User: The target is a type II toxin-antitoxin system PemK/MazF family toxin from Eubacteriales, with this sequence: MIMIEQGDMLRVGGIQYPVIVVSNNFFNQSGKVIACPIVKNAIEGPLHIKLKDSSVEGIVLCEQVKYLDLKARHYSKLTSTHYFDIMDISDAVMAIFDYQQL

The starting design is a 94-residue minibinder: DEAKIERYLQLIRLRYRAIHSRRLAEKLLKKMEEKGADEKDIKELKAIIVYFENYAEQVEEMEKKTGNVDEEEFEKIEKEIDSLQDIVDEIMKQ

Predicted structure:
Amino acid sequence: MIMIEQGDMLRVGGIQYPVIVVSNNFFNQSGKVIACPIVKNAIEGPLHIKLKDSSVEGIVLCEQVKYLDLKARHYSKLTSTHYFDIMDISDAVMAIFDYQQL
Amino acid sequence: DEAKIERYLQLIRLRYRAIHSRRLAEKLLKKMEEKGADEKDIKELKAIIVYFENYAEQVEEMEKKTGNVDEEEFEKIEKEIDSLQDIVDEIMKQ
């Protein structure tokens, strides 16, 4: 069984855009992932990250996290992203959830 | 005020970049020490780790000054972290 890893870019059945897996490899062992869409155009912002030096072109929408059950869906792996690029995307998602003590 | 919110998010992202880049560099250093890598590279990586640590602290202090971000200081730290990440990437390719 091929394991899906953090930073993998996937095409998933029923979803019209590619996604990038943001969830870590331990979480992904369940066959479920949390991923963000890759779109061709987006308004500039701190949560919209343009992919660099990738065979998959686009902008990652870090605020549009999606839970996907890959055991229930057909999917294919397109490529993986460079580790500093997936770090940047993960950091953007984490910034939304940064704990703020009131 | 949307600009202030966006800049605050950028600061949080930069803090995470510094923290996570430090952790990656520490793991790389551990592997290099186990393999007996060149002492010059080990010394350089140790210095880079300290820089990431100091920048994470500097960004955290900037976060506390909500709304009063020194743009020049932010851009300088961002460029320095970019440069340090490039060096780490070069070392990892060896």

How does it sit on the target?

Advisor: The structures and binding effects here are all predictions, so they may be mistaken. The binder's first helix runs from the target's Pro46 loop, across Asp98 and Asp91, to its Met87 and Tyr83. The binder's third helix lies against the target's His82, Tyr83 and Phe84. The site thus mixes acidic and hydrophobic surfaces. Each design is compared with the reference, the best so far, initially this starting design.

User: What does Asp89Tyr do in the binder's third helix?

Advisor: It is expected to hurt. Asp89 hydrogen-bonds to the target's His82 and Tyr83, whereas tyrosine rests against its Phe84. The binder's Met92 also loses target Tyr83, and its Leu9 loses target Ala95. The new packing probably cannot repay those losses.

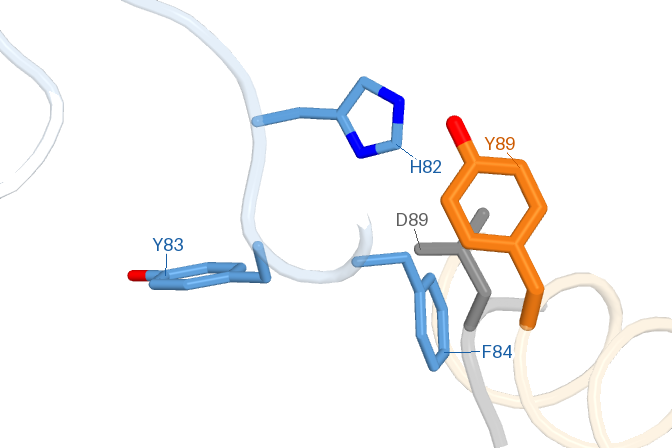
Asp89Tyr beside target His82, Tyr83 and Phe84, with the old side chain gray, the new one orange and target residues blue. Only one of the repeated predictions is pictured each time, with dashes for its possible hydrogen bonds; the text goes by what most predictions agree on, which may be fewer bonds.

User: And Tyr16Ile, in the first helix?

Advisor: This design is far less likely to bind, by the model. Tyr16 lies against the target's Asp91, Met94 and Asp98, hydrogen-bonding to the last. With isoleucine, the binder cannot be placed reliably. A short, branched side chain presumably replaces neither the ring nor its hydroxyl.

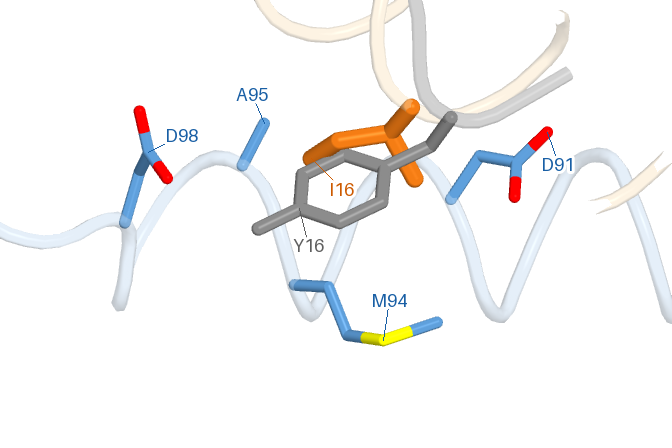
Tyr16Ile with target Asp91, Met94, Ala95 and Asp98.

User: What about Tyr16Arg?

Advisor: It is expected to hurt badly too, and again no dependable bound arrangement emerges. Arginine could in principle pair with the target's aspartates, so the result suggests that tyrosine's shape matters more here than positive charge.

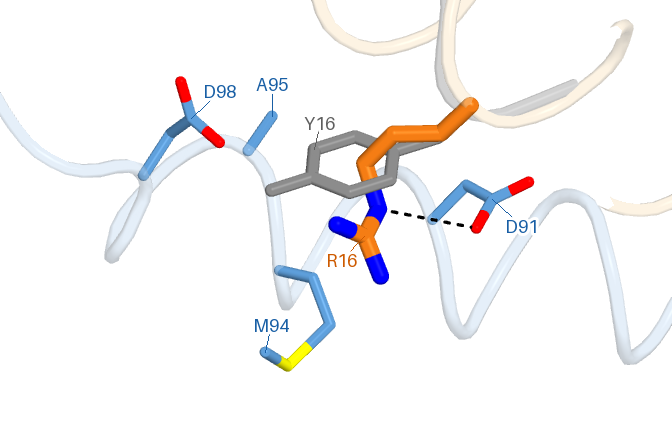
Tyr16Arg with target Asp91, Met94, Ala95 and Asp98.

User: How does Val88Ile fare in the third helix?

Advisor: The model makes it more likely to bind, and it becomes the reference. Both side chains touch the target's Phe84, and the binder's Asp89 now meets that ring too. Isoleucine's extra carbon may give a snugger fit.

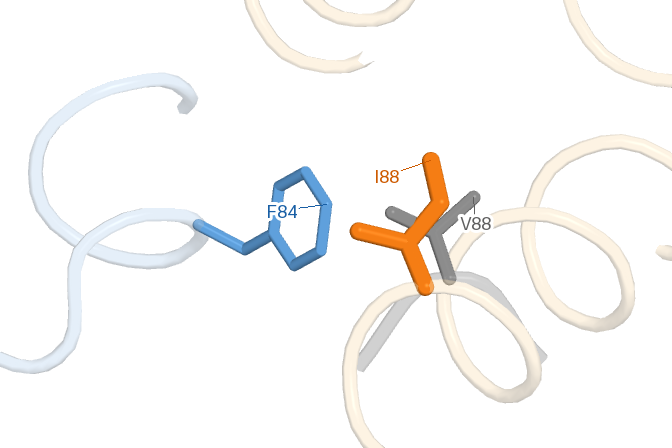
Val88Ile beside target Phe84.

User: With Ile88 in place, what does Gln85Val do, one turn away?

Advisor: Binding becomes much less likely, by the model. Valine touches target Phe84 as glutamine does, but other contacts shift. The salt bridge to target Asp88 passes from the binder's Arg13 to its Arg17, Arg13 meets target Asp91, and binder His20 loses target Met94. Valine's short reach and weaker preference for helices may contribute, though the contacts give no clear cause.

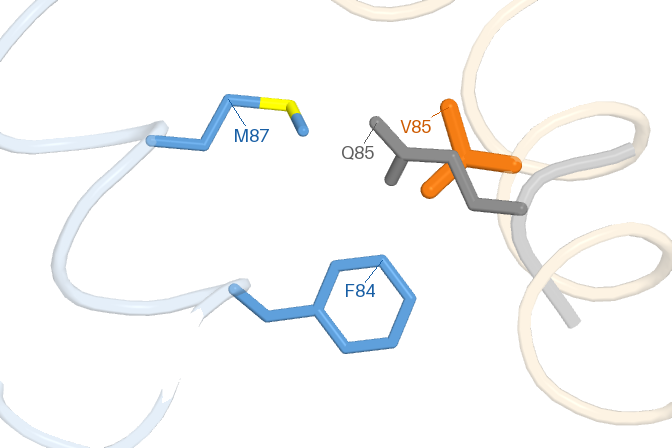
Gln85Val with target Phe84 and Met87.

User: What happens with Leu24Ser, in the first helix?

Advisor: This mutation is expected to hurt greatly. Leucine nestles against the target's Tyr83 and Met87. Serine still touches Tyr83 and hydrogen-bonds to it, but gives up Met87. A small polar group probably leaves this hydrophobic patch poorly covered.

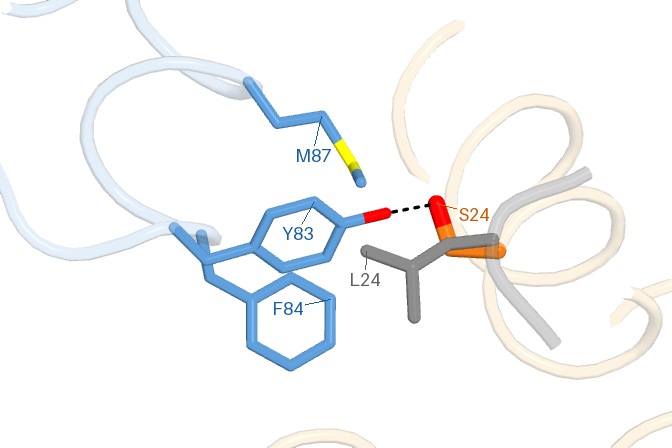
Leu24Ser with target Tyr83, Phe84 and Met87.

User: And Asp89Glu?

Advisor: By the model, it is less likely to bind. Glutamate keeps the hydrogen bond to target His82 but loses Tyr83 and Phe84, although binder Leu24 picks up Phe84. The charge is unchanged, so the longer side chain probably positions the carboxylate less well.

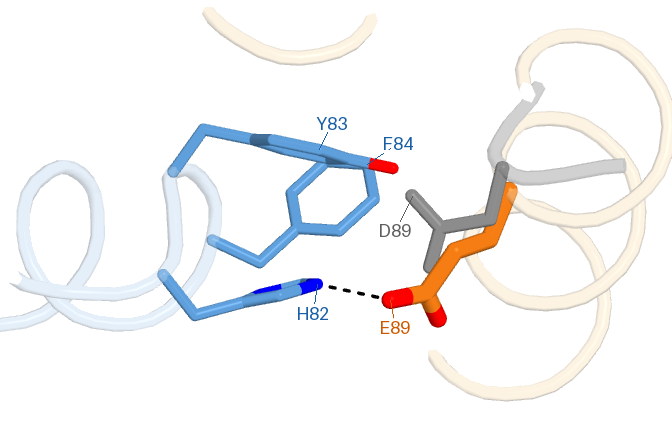
Asp89Glu with target His82, Tyr83 and Phe84.

User: What does Arg17Tyr do in the first helix?

Advisor: It is expected to hurt substantially. The backbone hydrogen bond with target Asp91 remains, and tyrosine reaches target Met87, but the binder's Leu24 loses that methionine. Removing a positive charge near the target's Asp88 and Asp91 may also be costly.

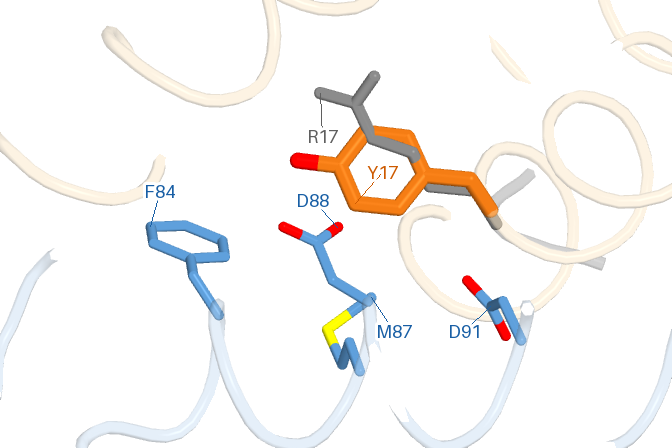
Arg17Tyr with target Phe84, Met87, Asp88 and Asp91.

User: How about Glu6Arg, near the start of that helix?

Advisor: The predicted chance of binding is about the same, so Glu6 stays. Either residue leans on the target's Pro46, and arginine adds a hydrogen bond to the backbone of target Glu44. At the rim of the interface, competition from water may make that bond worth little.

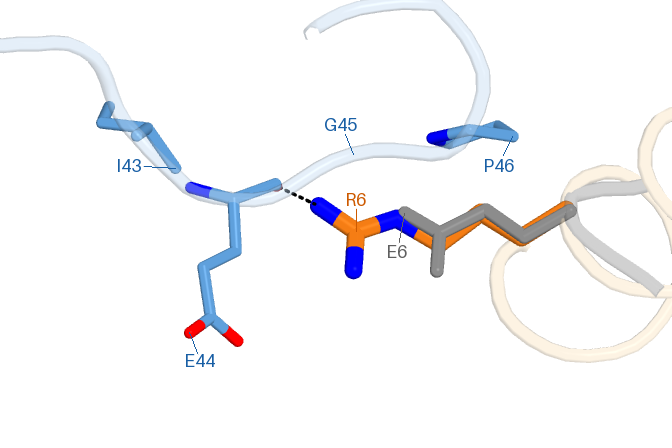
Glu6Arg with target Ile43, Glu44, Gly45 and Pro46.

User: And Gln85Arg?

Advisor: It is expected to help, and it joins Ile88 in the reference. Arginine keeps the contact with target Phe84 and adds a salt bridge to target Asp88, while binder Leu24 gains Phe84. The binder's Arg17 also replaces its Arg13 in pairing with Asp88. That exchange occurs with valine too, so the likelier benefit is Arg85's own combination of a long hydrocarbon stem and a charged tip.

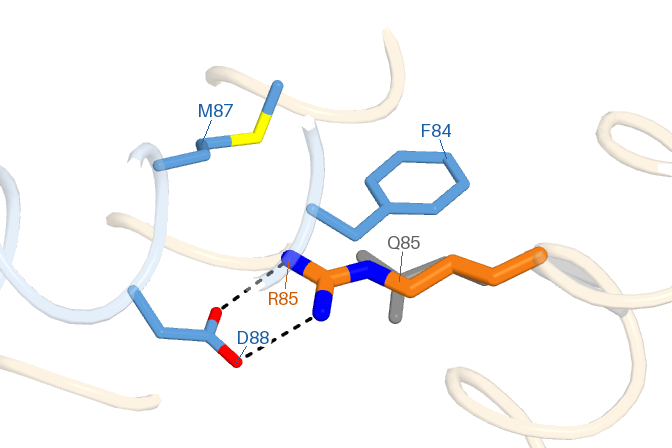
Gln85Arg with target Phe84, Met87 and Asp88.

User: What does Asp89Ser do to this reference?

Advisor: It leaves the design less likely to bind, by the model. Serine hydrogen-bonds to the target's Tyr83 but loses His82 and Phe84. Of the residues tried here, only aspartate bonds to both His82 and Tyr83, which may explain its advantage.

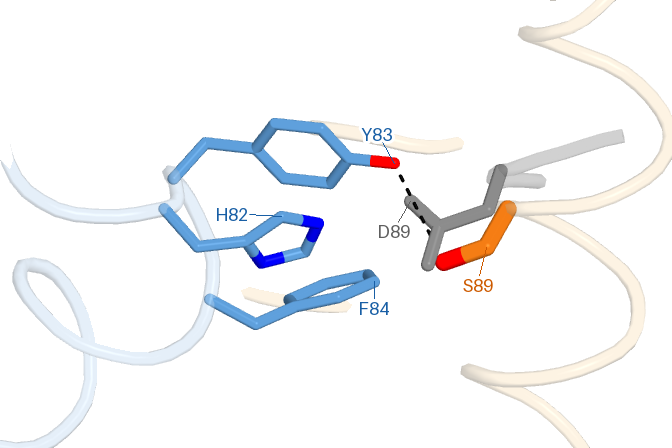
Asp89Ser with target His82, Tyr83 and Phe84.

User: What about Arg13Lys, in the first helix?

Advisor: It is expected to make little difference, and Arg13 stays. Lysine preserves the hydrogen bond to the backbone of target Pro46 and the contact with target Ala92, while trading packing against Ile49 for Pro46. Either long, positive side chain seems to serve.

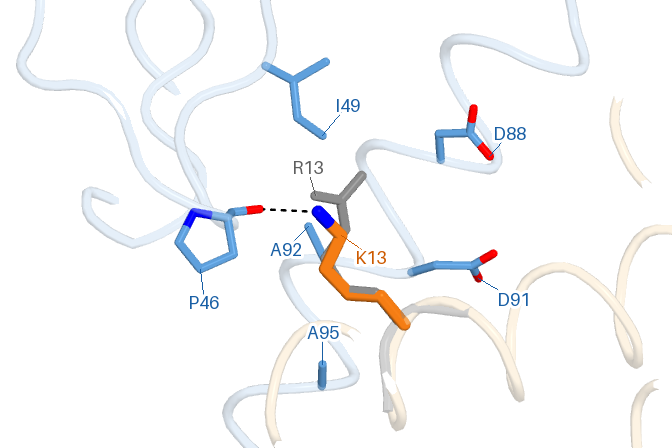
Arg13Lys with nearby target residues, including Pro46, Ile49 and Ala92.

User: How does Leu24Phe fare?

Advisor: This design is more likely to bind, by the model, and becomes the reference. Phenylalanine touches the same target residues as leucine: Tyr83, Phe84 and Met87. Its broad ring plausibly covers their aromatic and sulfur-containing side chains more fully.

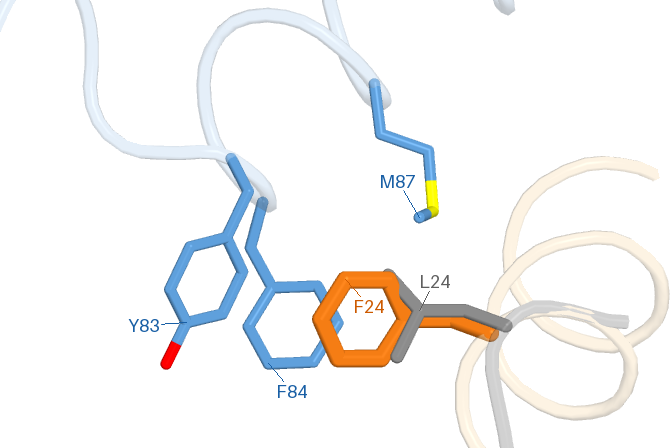
Leu24Phe with target Tyr83, Phe84 and Met87.

User: And Arg17Leu?

Advisor: The model makes binding far less likely. Leucine retains the backbone hydrogen bond with target Asp91 but cannot form arginine's salt bridge to target Asp88. Together with the tyrosine result, this points to a need for positive charge here.

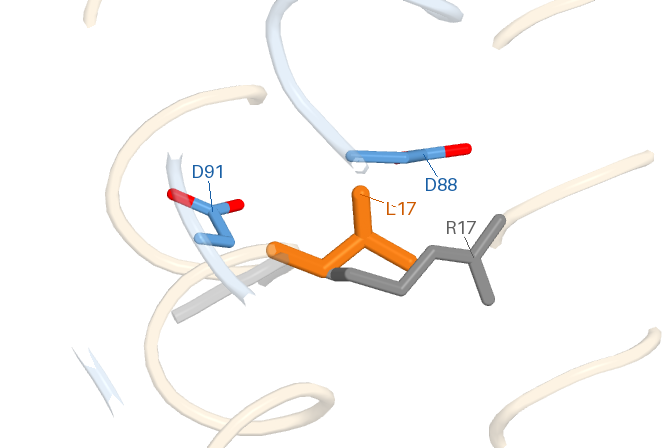
Arg17Leu with target Asp88 and Asp91.

User: What does Phe74Tyr do in the third helix?

Advisor: No real change in binding is expected, so Phe74 stays. Neither residue makes lasting contact with the target, which probably leaves the added hydroxyl nothing to contribute to the interface.

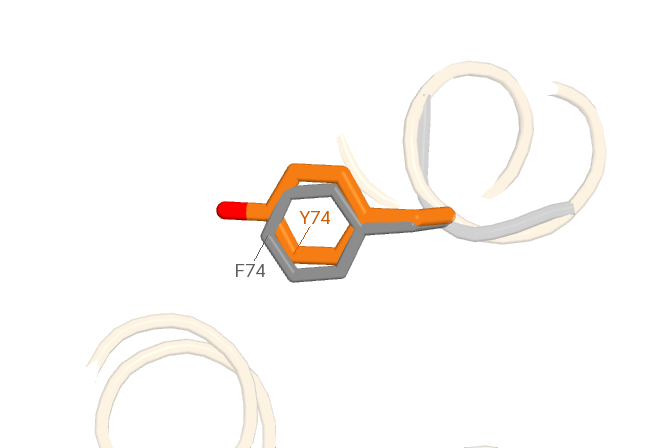
Phe74Tyr, with no target residue close enough to be drawn.

User: What about Phe24Ile?

Advisor: That mutation is expected to hurt. Isoleucine still meets the target's Tyr83, Phe84 and Met87, so the contact partners alone do not explain it. A smaller side chain that branches near the backbone may fill the patch less well than a flat ring.

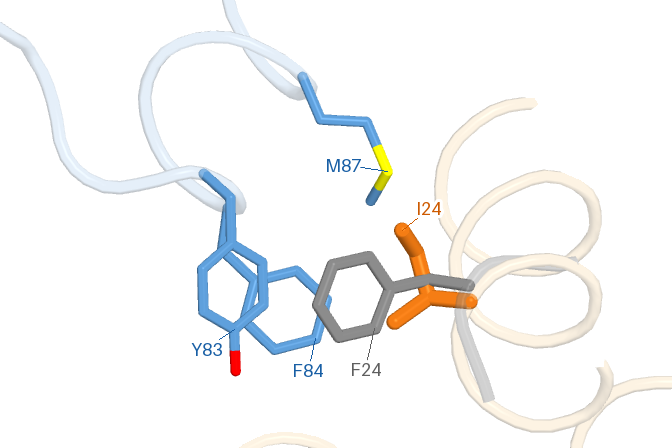
Phe24Ile with target Tyr83, Phe84 and Met87.

User: And Leu9Asp, in the first helix?

Advisor: By the model, this design is much less likely to bind. Leucine fits against the target's Pro46, Leu47 and Ala95, whereas aspartate only grazes Pro46. Binder Tyr8 also loses its hydrogen bond to target Gln100, and binder His20 loses target Met87. A charged group probably resists burial in this nonpolar spot, disturbing the helix's fit.

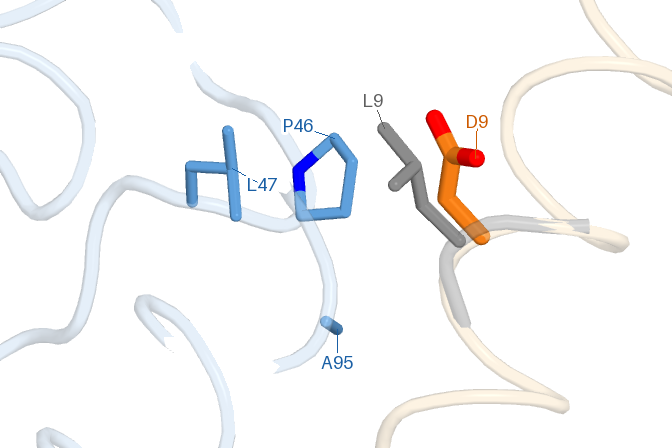
Leu9Asp with target Pro46, Leu47 and Ala95.

User: Which design comes out best overall?

Advisor: The one carrying Leu24Phe/Gln85Arg/Val88Ile. The model finds it far more likely to bind than the starting design, and its interface is predicted with confidence. Its sequence is: DEAKIERYLQLIRLRYRAIHSRRFAEKLLKKMEEKGADEKDIKELKAIIVYFENYAEQVEEMEKKTGNVDEEEFEKIEKEIDSLRDIIDEIMKQ

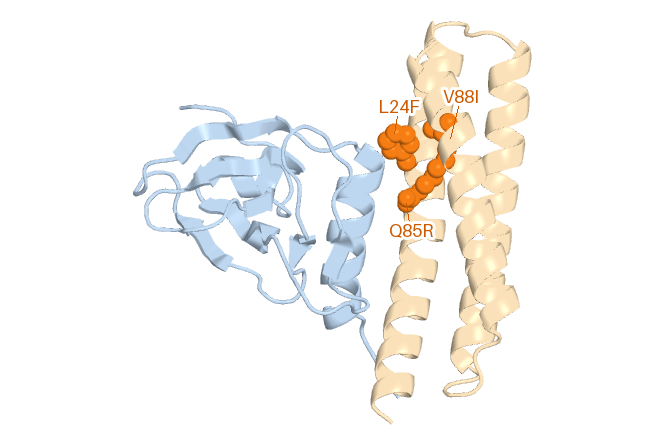
The final complex, with the target pale blue, the binder pale orange and side chains that differ from the start as orange spheres.

User: What does this target want from a binder?

Advisor: The predictions favor close coverage of the target's Tyr83, Phe84 and Met87 patch, and every retained mutation touches Phe84. On the binder, that means an aromatic ring at position 24, isoleucine over valine at 88, and arginine at 85, which also reaches the target's Asp88.

They also favor keeping the binder's hydrophobic Leu9 against the target's Pro46 loop, its Tyr16 against target Met94 and Asp98, and its positive Arg17 beside target Asp88. The binder's short, acidic Asp89 suits the target's His82 and Tyr83. There is more freedom at binder positions 6, 13 and 74, which tolerate arginine, lysine and tyrosine, respectively.

The largest predicted penalties in the binder come from replacing Tyr16, removing the charge at 17, putting aspartate at 9 or serine at 24, and shortening position 85 to valine. An added hydrogen bond is not enough by itself, particularly when it costs hydrophobic packing.